# Designing a nanobody against a helix-turn-helix protein

The target, a helix-turn-helix DNA binding domain protein: MTTSTVHSRTPQFQLKDRLRLAREQRELEQIEIAAELGMSRATISNYERGVTAPGKLALNAWAAVCGVDPEWLRTGTPGEP

The starting binder, a 118-residue nanobody: QVQLQESGGGLVQAGGSLRLSCAASGYTFSIFSYGWYRQAPGKEREFVAAIFSSGNTAYADSVKGRFTISRDNAKNTVYLQMNSLKPEDTAVYYCAARDSGPVPKLYWGQGTQVTVSS

Co-folded model of the target and the binder:
């Protein structure tokens, strides 16, 4: 069991949640980001429900389309400048 | 601020065609994507079609094969060609745009009424 060292309690987002948030902050519907990424809407939905996980290439493309830091998208933590 | 002006709506019989236009102005950044949405009375607004600067397009399943979105970058205008219209297509159609600026935002037109009589 892994415990975190906590000075205050902050809810954590899973990868599926960060994918959805990145798309939503760009105000894209699932069918729209699917078209831009060359994927089906069902594939997008499965990623955002956590049924399947995107590979490295898909994750980087997601970050680019949504204009977010790919390291934050991957880990929940911003990358080094 | 991005401003969008729709035109081309009207009354048409089922099976007919209409072409909607949406002209964009007032943008500081290039337009990342255009979209068309529609809202019938008493229903939520729904996605119809989108076109990205890449040329990629997306369509709602209910309109695939009947509607075609296109853009003319020289005129900063997006079009929605609507063929084989059905009474279920009756709605106010809204143009939407996303610029490429650092603050993501979806801009909306005022809407144009499309009415399809049976």
């Amino acid at each position: 069991m892994t415990t975190s060292t906590v000075h205050s309690r902050t809810p954590q987002f899973q990868l599926k949640d960060r994918l959805r948030l990145a798309r939503e902050q760009r105000e894209l519907e699932q069918i729209e980001i699917a078209a831009e990424l060359g994927m089906s809407r069902a594939t997008i939905s499965n990623y955002e429900r956590g049924v399947t996980a995107p590979g490295k290439l898909a994750l980087n493309a997601w970050a680019a389309v949504c204009g977010v830091d790919p390291e934050w998208l991957r880990t929940g933590t911003p990358g080094e400048p | 601020q991005v401003q969008l002006q729709e035109s081309g709506g009207g009354l048409v019989q089922a099976g007919g065609s209409l072409r909607l236009s949406c002209a964009a102005s007032g943008y500081t950044f290039s337009i990342f994507s255009y979209g068309w949405y529609r809202q019938a009375p008493g229903k939520e607004r729904e996605f119809v079609a989108a076109i990205f600067s890449s040329g990629n397009t997306a369509y709602a399943d209910s309109v695939k094969g009947r509607f075609t979105i296109s853009r003319d970058n020289a005129k900063n205008t997006v079009y929605l060609q609507m063929n084989s219209l059905k009474p279920e297509d009756t709605a106010v159609y809204y143009c939407a745009a996303r610029d490429s600026g650092p603050v993501p935002k979806l801009y909306w037109g005022q809407g144009t009424q499309v009415t399809v009589s049976s």

The site is mostly helical and rich in glutamate. The target's acidic E27, E29, E32 and E36 lie among nonpolar L28, I31 and A35, with Q25, R26 and V65 nearby. Its residues 27 to 29 form a loop between helices. The nanobody meets this surface with its framework and all three binding loops, CDR1, CDR2 and CDR3.

Every structure and binding change here is a computational prediction, not an observation. Numbering runs sequentially along each chain, without an antibody scheme. Each candidate makes substitutions in the reference, the best binder so far.

1. The first candidate changes F to L at position 52 in CDR2 and D to E at position 99 in CDR3. F52 rests against the target's L28, E32 and E36, while D99 grazes its R26. Would this hurt the binder's grip? Prediction: yes, it would weaken binding. The candidate cannot be placed reliably on the target, so its contacts are unknown. Leucine may cover too little of the surface under the ring. The starting design remains the reference.

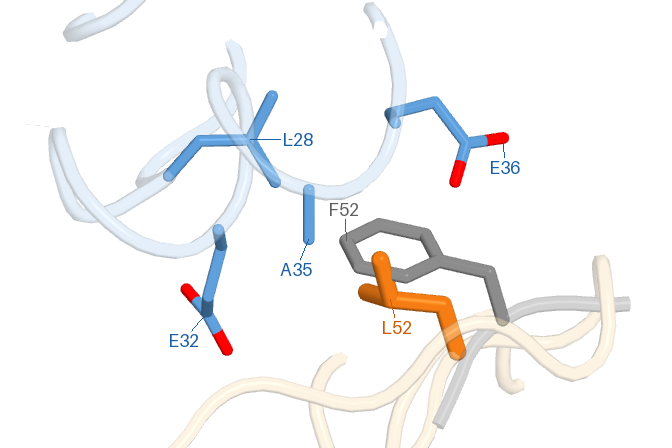
F to L at position 52 beside target L28, E32, A35 and E36, with the old side chain gray, the new one orange and target residues blue. Throughout, dashed lines are the polar contacts of just the one model drawn; the text goes by what most predictions agree on, which may be fewer bonds.

2. In CDR3, take P to Y at position 104 and L to H at position 106. P104 brushes target Q25 and R26, and L106 lies against target E27. Is this a stronger binder, a weaker binder or no change? Prediction: essentially no change. Y104 meets target R26 and E27, and H106 hydrogen-bonds to that glutamate, but binder Y37 loses its hydrogen bond to target E32. Gains and losses may cancel, and neither substitution is kept.

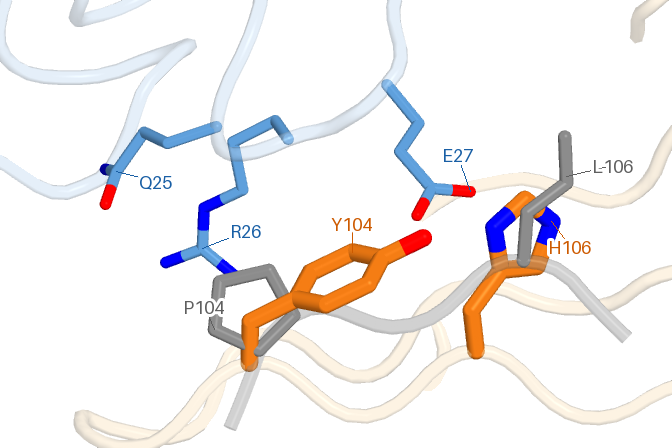
P to Y at position 104 and L to H at position 106, with target Q25, R26 and E27.

3. Next come F to Q at position 32 in CDR1 and A to I at position 58 in CDR2. F32 contacts target R26 and V65, and A58 sits against target I31. Is this candidate going to bind worse? Prediction: yes, worse. No dependable binding arrangement emerges. Polar glutamine may suit the surface around target V65 poorly, or isoleucine may crowd a space that fits alanine.

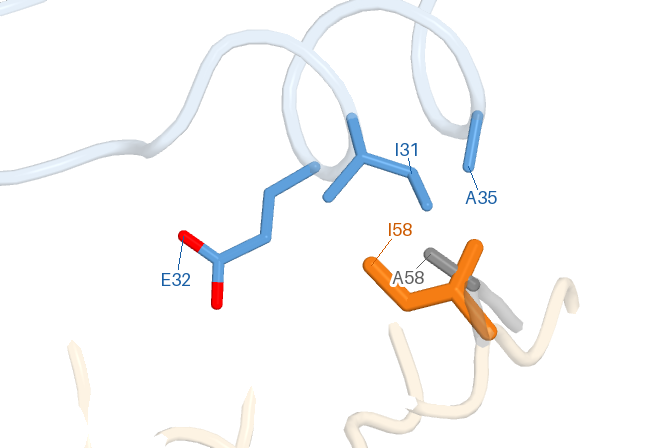
A to I at position 58, with target I31, E32 and A35.

4. Here F to L at position 52 accompanies K to Y at position 105 in CDR3. F52 covers target L28, E32 and E36, whereas K105 has no lasting contact. Any binding penalty? Prediction: yes, a penalty. The complex is too uncertain to read. Sharing L52 with candidate 1 casts suspicion on the missing ring, though removing a lysine near an acidic site could also matter.

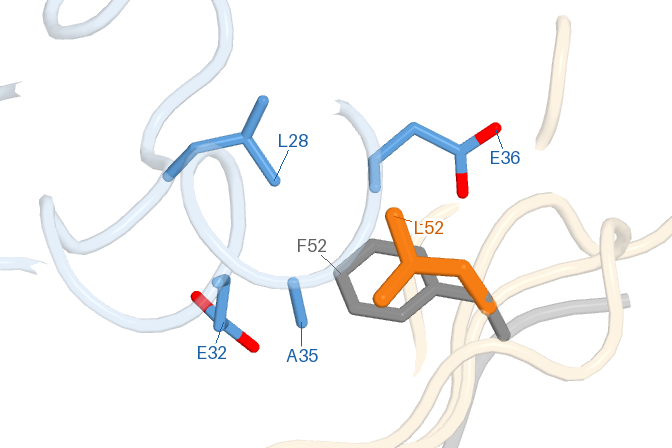
F to L at position 52, with target L28, E32, A35 and E36.

5. This candidate pairs F to V at position 32 with A to K at position 50 in CDR2. F32 leans on target R26 and V65, and A50 on target E32. Is the pair affinity-enhancing, affinity-reducing or affinity-neutral? Prediction: affinity-reducing. There is no trustworthy structure to inspect. Lysine complements glutamate in charge but may not fit where alanine already touches, and valine may fall short of the ring's former partners.

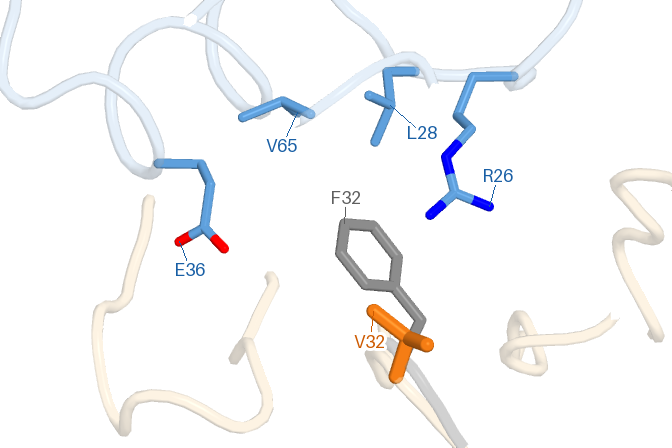
F to V at position 32, overlaid on the reference pose, with target R26, L28, E36 and V65.

6. Now consider S to H at position 54 in CDR2 and L to H at position 106. S54 hydrogen-bonds to target E36, and L106 touches target E27. Gain, loss or no change? Prediction: loss. The binder's placement is unresolved. H106 is tolerated in candidate 2, albeit with a different partner, so replacing serine's compact hydroxyl with a ring seems the likelier cause.

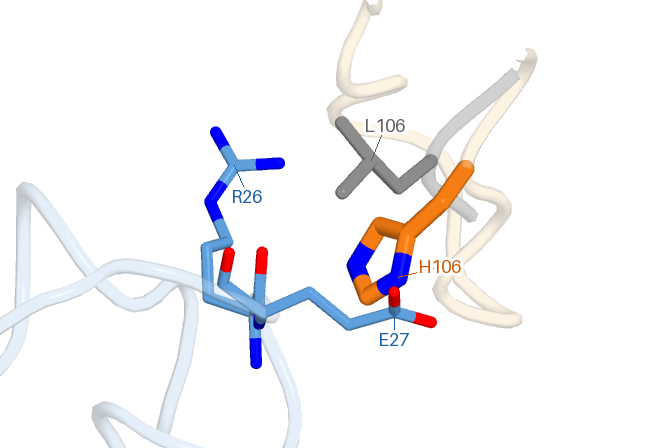
L to H at position 106, overlaid on the reference pose, with target R26 and E27.

7. The substitutions are T to M at position 57 in CDR2 and R to K at position 98 in CDR3. T57 skims target A35. R98 hydrogen-bonds to the target backbone at R26 and E27, contacts its L28 and forms a salt bridge with its E32. Would the pair loosen the grip? Prediction: no, binding should hold steady. K98 retains the salt bridge and the bond to target E27, while M57 stays peripheral. Preserving the positive charge may be enough, even though binder Y37 and N56 lose hydrogen bonds. The reference stands.

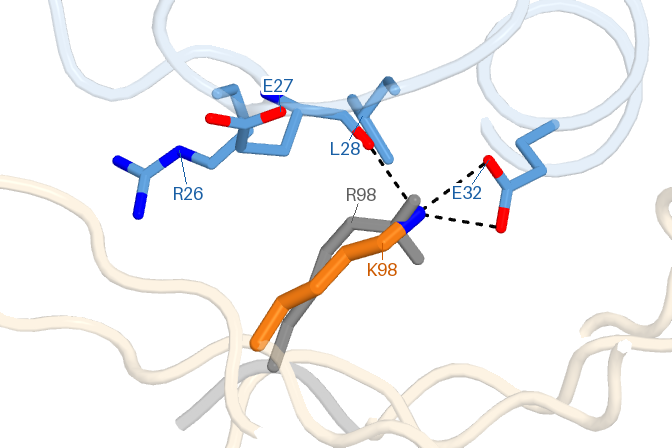
R to K at position 98, with target R26, E27, L28 and E32.

8. Within CDR2, F to Y at position 52 joins A to V at position 58. F52 lies across target L28, E32 and E36, and A58 meets target I31. Which bin fits: stronger binder, weaker binder or no change? Prediction: weaker binder. No clear docking position is found. Both substitutions add bulk at existing contacts, so this face may have little room to spare.

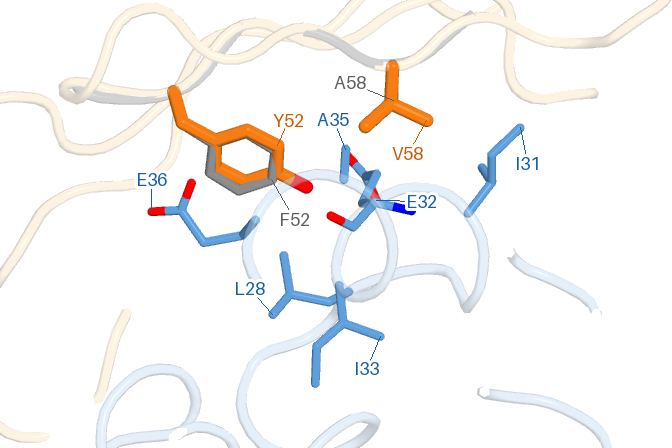
F to Y at position 52 and A to V at position 58, overlaid on the reference pose, with target L28, I31, E32 and E36.

9. In CDR3, S to T at position 100 comes with P to H at position 104. S100 has no consistent partner, and P104 lightly touches target Q25 and R26. Will this candidate bind worse? Prediction: no, better. H104 settles against target Q25, R26 and G67, and T100 just reaches target R26. Binder N56 and A58 add contacts, and the L106 backbone bonds to target E27, although Y37 loses its bond to target E32. Histidine's fuller contact plausibly helps, but its effect is not isolated. Both substitutions enter the new reference.

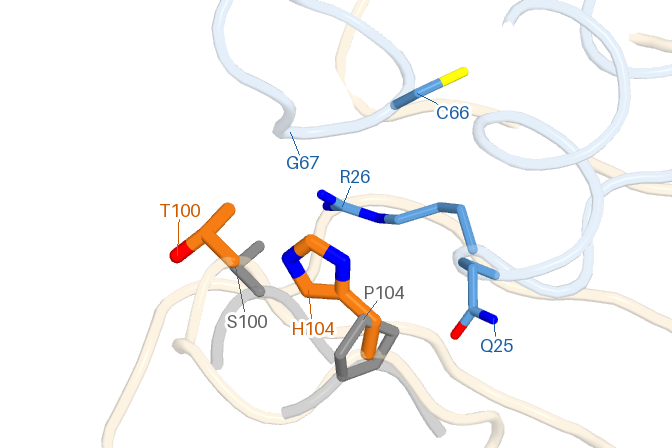
P to H at position 104 and S to T at position 100, with target Q25, R26, C66 and G67.

10. Take F to L at position 52 and H to A at position 104. F52 contacts target L28, E32 and E36, and H104 contacts target Q25, R26 and G67. Is there a binding penalty? Prediction: yes, a large one. The candidate has no reliable pose. Removing rings from both CDR2 and CDR3 probably takes support from separate parts of the site at once.

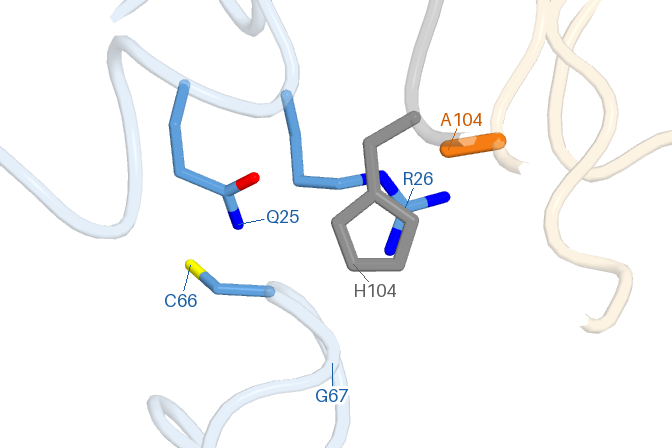
H to A at position 104, with target Q25, R26, C66 and G67.

11. This candidate carries F to L at position 32 and Y to V at position 59 in CDR2. F32 rests on target R26 and V65, while Y59 only grazes target I31. Does the pair enhance affinity, reduce it or leave it alone? Prediction: it enhances affinity. L32 and V59 touch the same partners lightly, H104 loses contact with target G67, and the L106 backbone bond to target E27 disappears. These contacts do not explain the gain. The candidate becomes the reference.

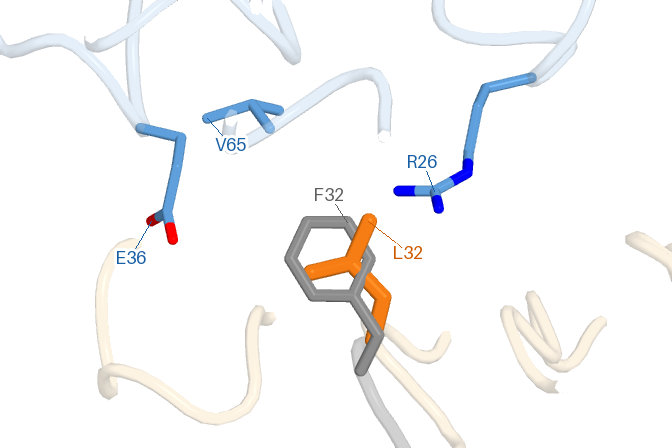
F to L at position 32, with target R26, E36 and V65.

12. Next are H to A at position 104 and L to K at position 106. In this reference H104 skims target Q25, R26 and E27, and L106 lies against that same E27. Gain, loss or no change? Prediction: a large loss. A104 contacts target R26, and K106 gains hydrogen bonds to target E27 and a salt bridge with target E32. However, binder N56 loses its bond to target E36, and R98 loses its backbone bond to target R26 while sitting near that residue's positive charge. Repulsion and the missing ring may outweigh the new salt bridge.

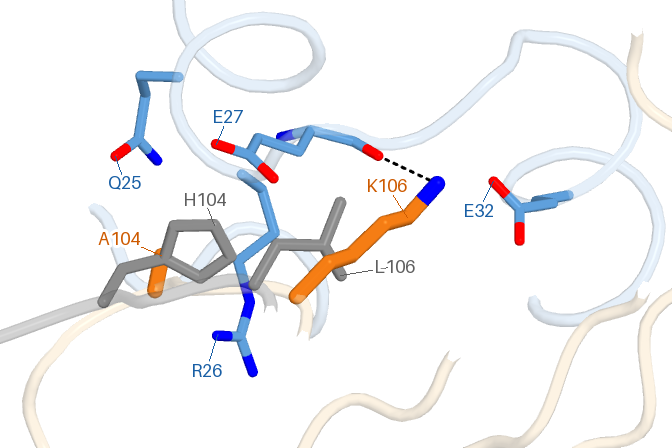
L to K at position 106 and H to A at position 104, with target Q25, R26, E27 and E32.

13. Here F to L at position 52 is paired with H to S at position 104. F52 covers target L28, E32 and E36, and H104 brushes target Q25, R26 and E27. Would the grip suffer? Prediction: yes, greatly. L52 keeps only target E36, and R98 loses its bond to the target's R26 backbone. New hydrogen bonds from S104, S33 and Y37, to the target's Q25 backbone, E32 and E29 respectively, apparently cannot replace what the rings provide.

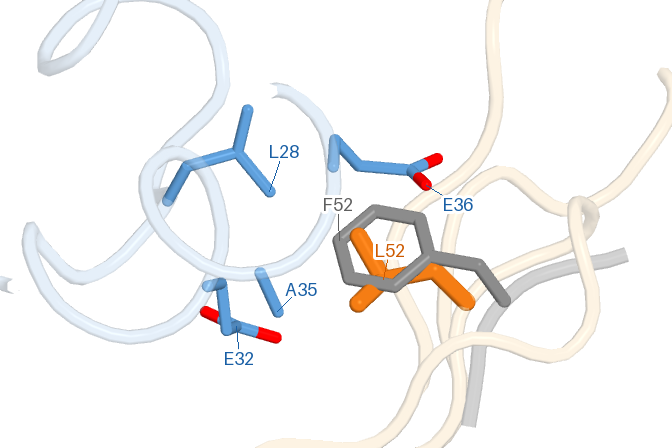
F to L at position 52, with target L28, E32, A35 and E36.

14. Consider S to R at position 33 in CDR1 and R to Q at position 98. S33 hardly reaches target E32. R98 forms a salt bridge with that glutamate, touches target L28 and bonds to the target backbone at R26 and E27. Stronger binder, weaker binder or no change? Prediction: stronger binder. R33 takes over all those interactions, Q98 lies against target R26 and bonds to its backbone, and H104 regains target G67. The arginine effectively moves to another loop, perhaps helping by leaving a neutral residue beside the target's positive R26. Both substitutions join the reference.

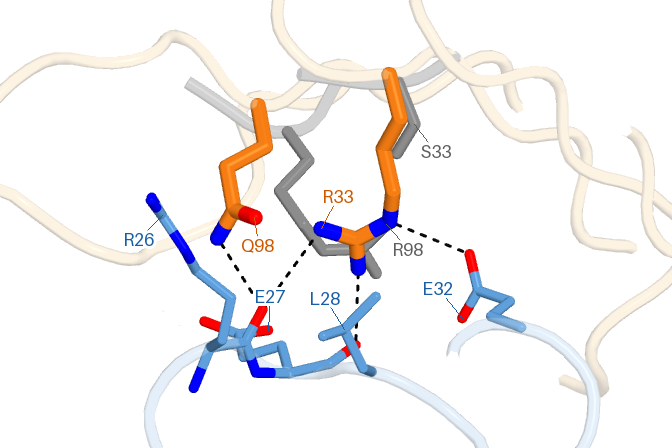
R to Q at position 98 and S to R at position 33, with target R26, E27, L28 and E32.

15. This candidate makes neighbouring substitutions, K to P at position 105 and L to Y at position 106. Both old residues rest against target E27. Is it going to bind worse? Prediction: yes, far worse. Y106 keeps that contact, but P105 has no steady partner. R33 loses its bond to the target's R26 backbone, and H104 leaves target G67. Proline may distort CDR3, and it also removes a positive charge beside a glutamate.

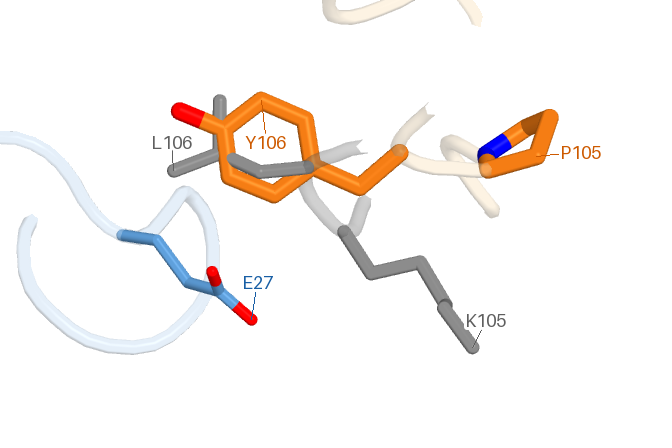
L to Y at position 106 and K to P at position 105, with target E27.

16. Now V to W at position 59 accompanies L to K at position 106. V59 grazes target I31, and L106 contacts target E27. Any cost to binding? Prediction: yes, a heavy one. The new residues keep those contacts, and K106 forms no salt bridge this time. R33 loses its bond to the target's R26 backbone, which may contribute, but the contacts hardly explain so large a drop.

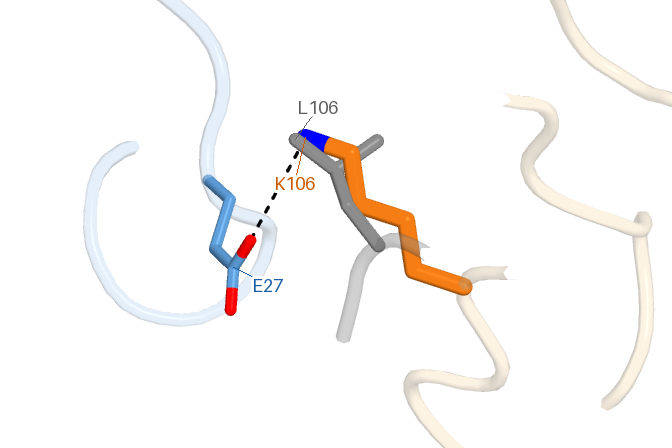
L to K at position 106, with target E27.

17. In CDR3, take Q to W at position 98 and H to R at position 104. Q98 touches target R26 and bonds to its backbone. H104 nestles against target Q25, R26 and G67, hydrogen-bonding to the glutamine. Affinity-enhancing, affinity-reducing or affinity-neutral? Prediction: strongly affinity-reducing. No convincing complex emerges. Tryptophan may be too bulky, and the new arginine could repel target R26.

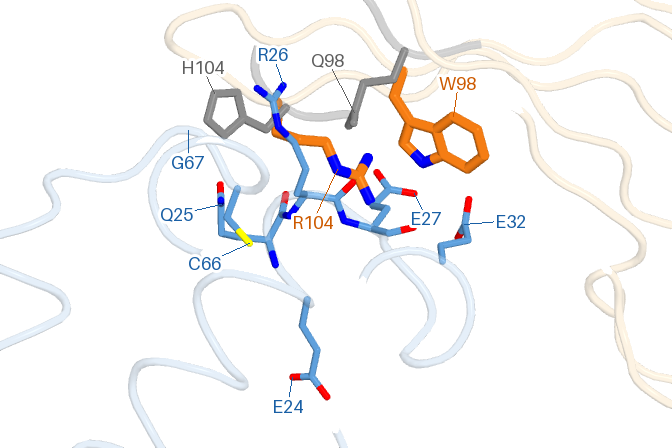
H to R at position 104 and Q to W at position 98, overlaid on the reference pose, with target Q25, R26, E27, E32 and G67.

18. Here L to F at position 32 restores the original residue, alongside A to H at position 50. L32 now lies against target R26, and A50 against target E32. Gain, loss or no change? Prediction: a large loss. The binding geometry is uncertain. As in candidate 5, a larger residue at position 50 may crowd the interface, though both candidates also alter position 32.

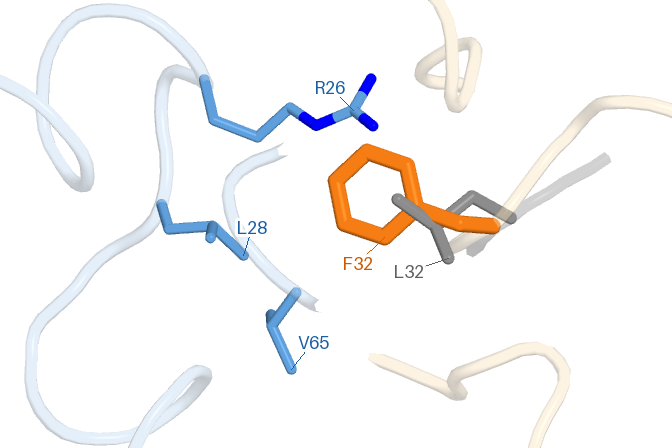
L to F at position 32, overlaid on the reference pose, with target R26, L28 and V65.

19. This candidate combines F to L at position 52 with H to N at position 104. F52 spans target L28, E32 and E36, while H104 bonds to target Q25 and also contacts its R26 and G67. Would this hurt the binder's hold? Prediction: yes, severely. N104 hydrogen-bonds to target Q25 and R26 but misses G67, and L52 misses target L28. Binder N56 trades its bond to target E36 for one to the target's A35 backbone. Again, polar contacts seem a poor exchange for broad ring surfaces.

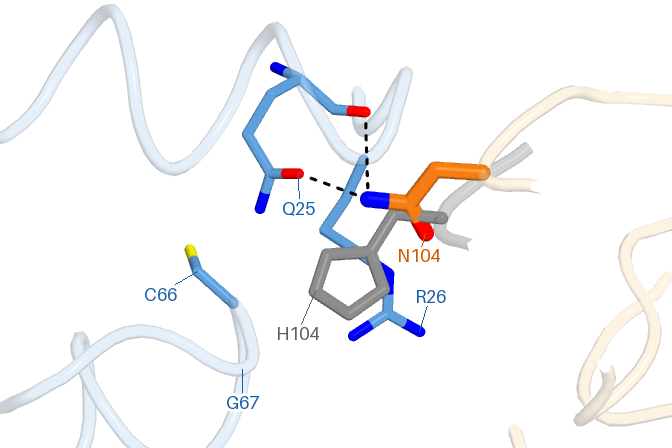
H to N at position 104, with target Q25, R26, C66 and G67.

The best design overall is candidate 14: QVQLQESGGGLVQAGGSLRLSCAASGYTFSILRYGWYRQAPGKEREFVAAIFSSGNTAVADSVKGRFTISRDNAKNTVYLQMNSLKPEDTAVYYCAAQDTGPVHKLYWGQGTQVTVSS

It carries F to L at position 32, S to R at position 33, Y to V at position 59, R to Q at position 98, S to T at position 100 and P to H at position 104. It is predicted to bind far better than the starting design, with a confidently modelled interface.

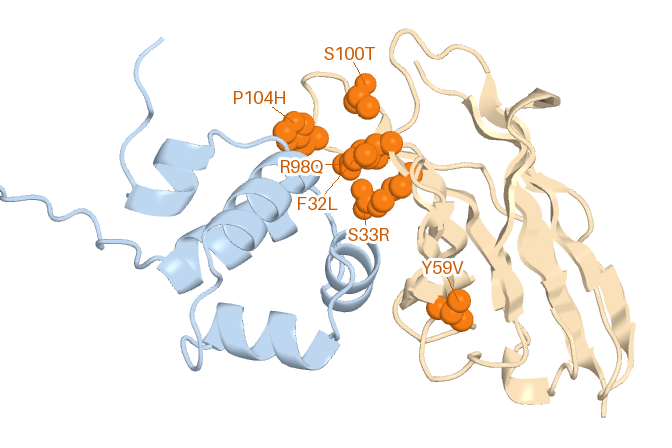
The whole final complex, with the target pale blue, the binder pale orange and side chains that differ from the start as orange spheres.

What does this target want from a binder? Because the substitutions come in pairs, preferences at single positions are inferences. The predictions favor a positive side chain that reaches target E32 while hydrogen-bonding to the nearby target backbone, best supplied here by binder R33 with neutral Q98 alongside. They also favor histidine at binder position 104, against target Q25, R26 and G67, and keeping K105 and L106 beside target E27. Binder L32, V59 and T100 belong to the favored design, though their roles are less clear.

On the CDR2 side, the predictions favor keeping the original contacts: phenylalanine at position 52 over target L28, E32 and E36, small alanines at 50 and 58, and polar S54 and N56 bonding to target E36. In the framework, F47 covers target E29, I31 and E32, and D61 forms a salt bridge with target R41.

The predictions argue against enlarging binder positions 50, 54 or 58, replacing F52 with leucine or tyrosine, exchanging H104 for a small residue or arginine, and introducing proline at 105 or lysine at 106. Although the site is acidic, extra positive charge is not enough: the modelled interface appears to reward it only where it fits without disturbing the surrounding contacts.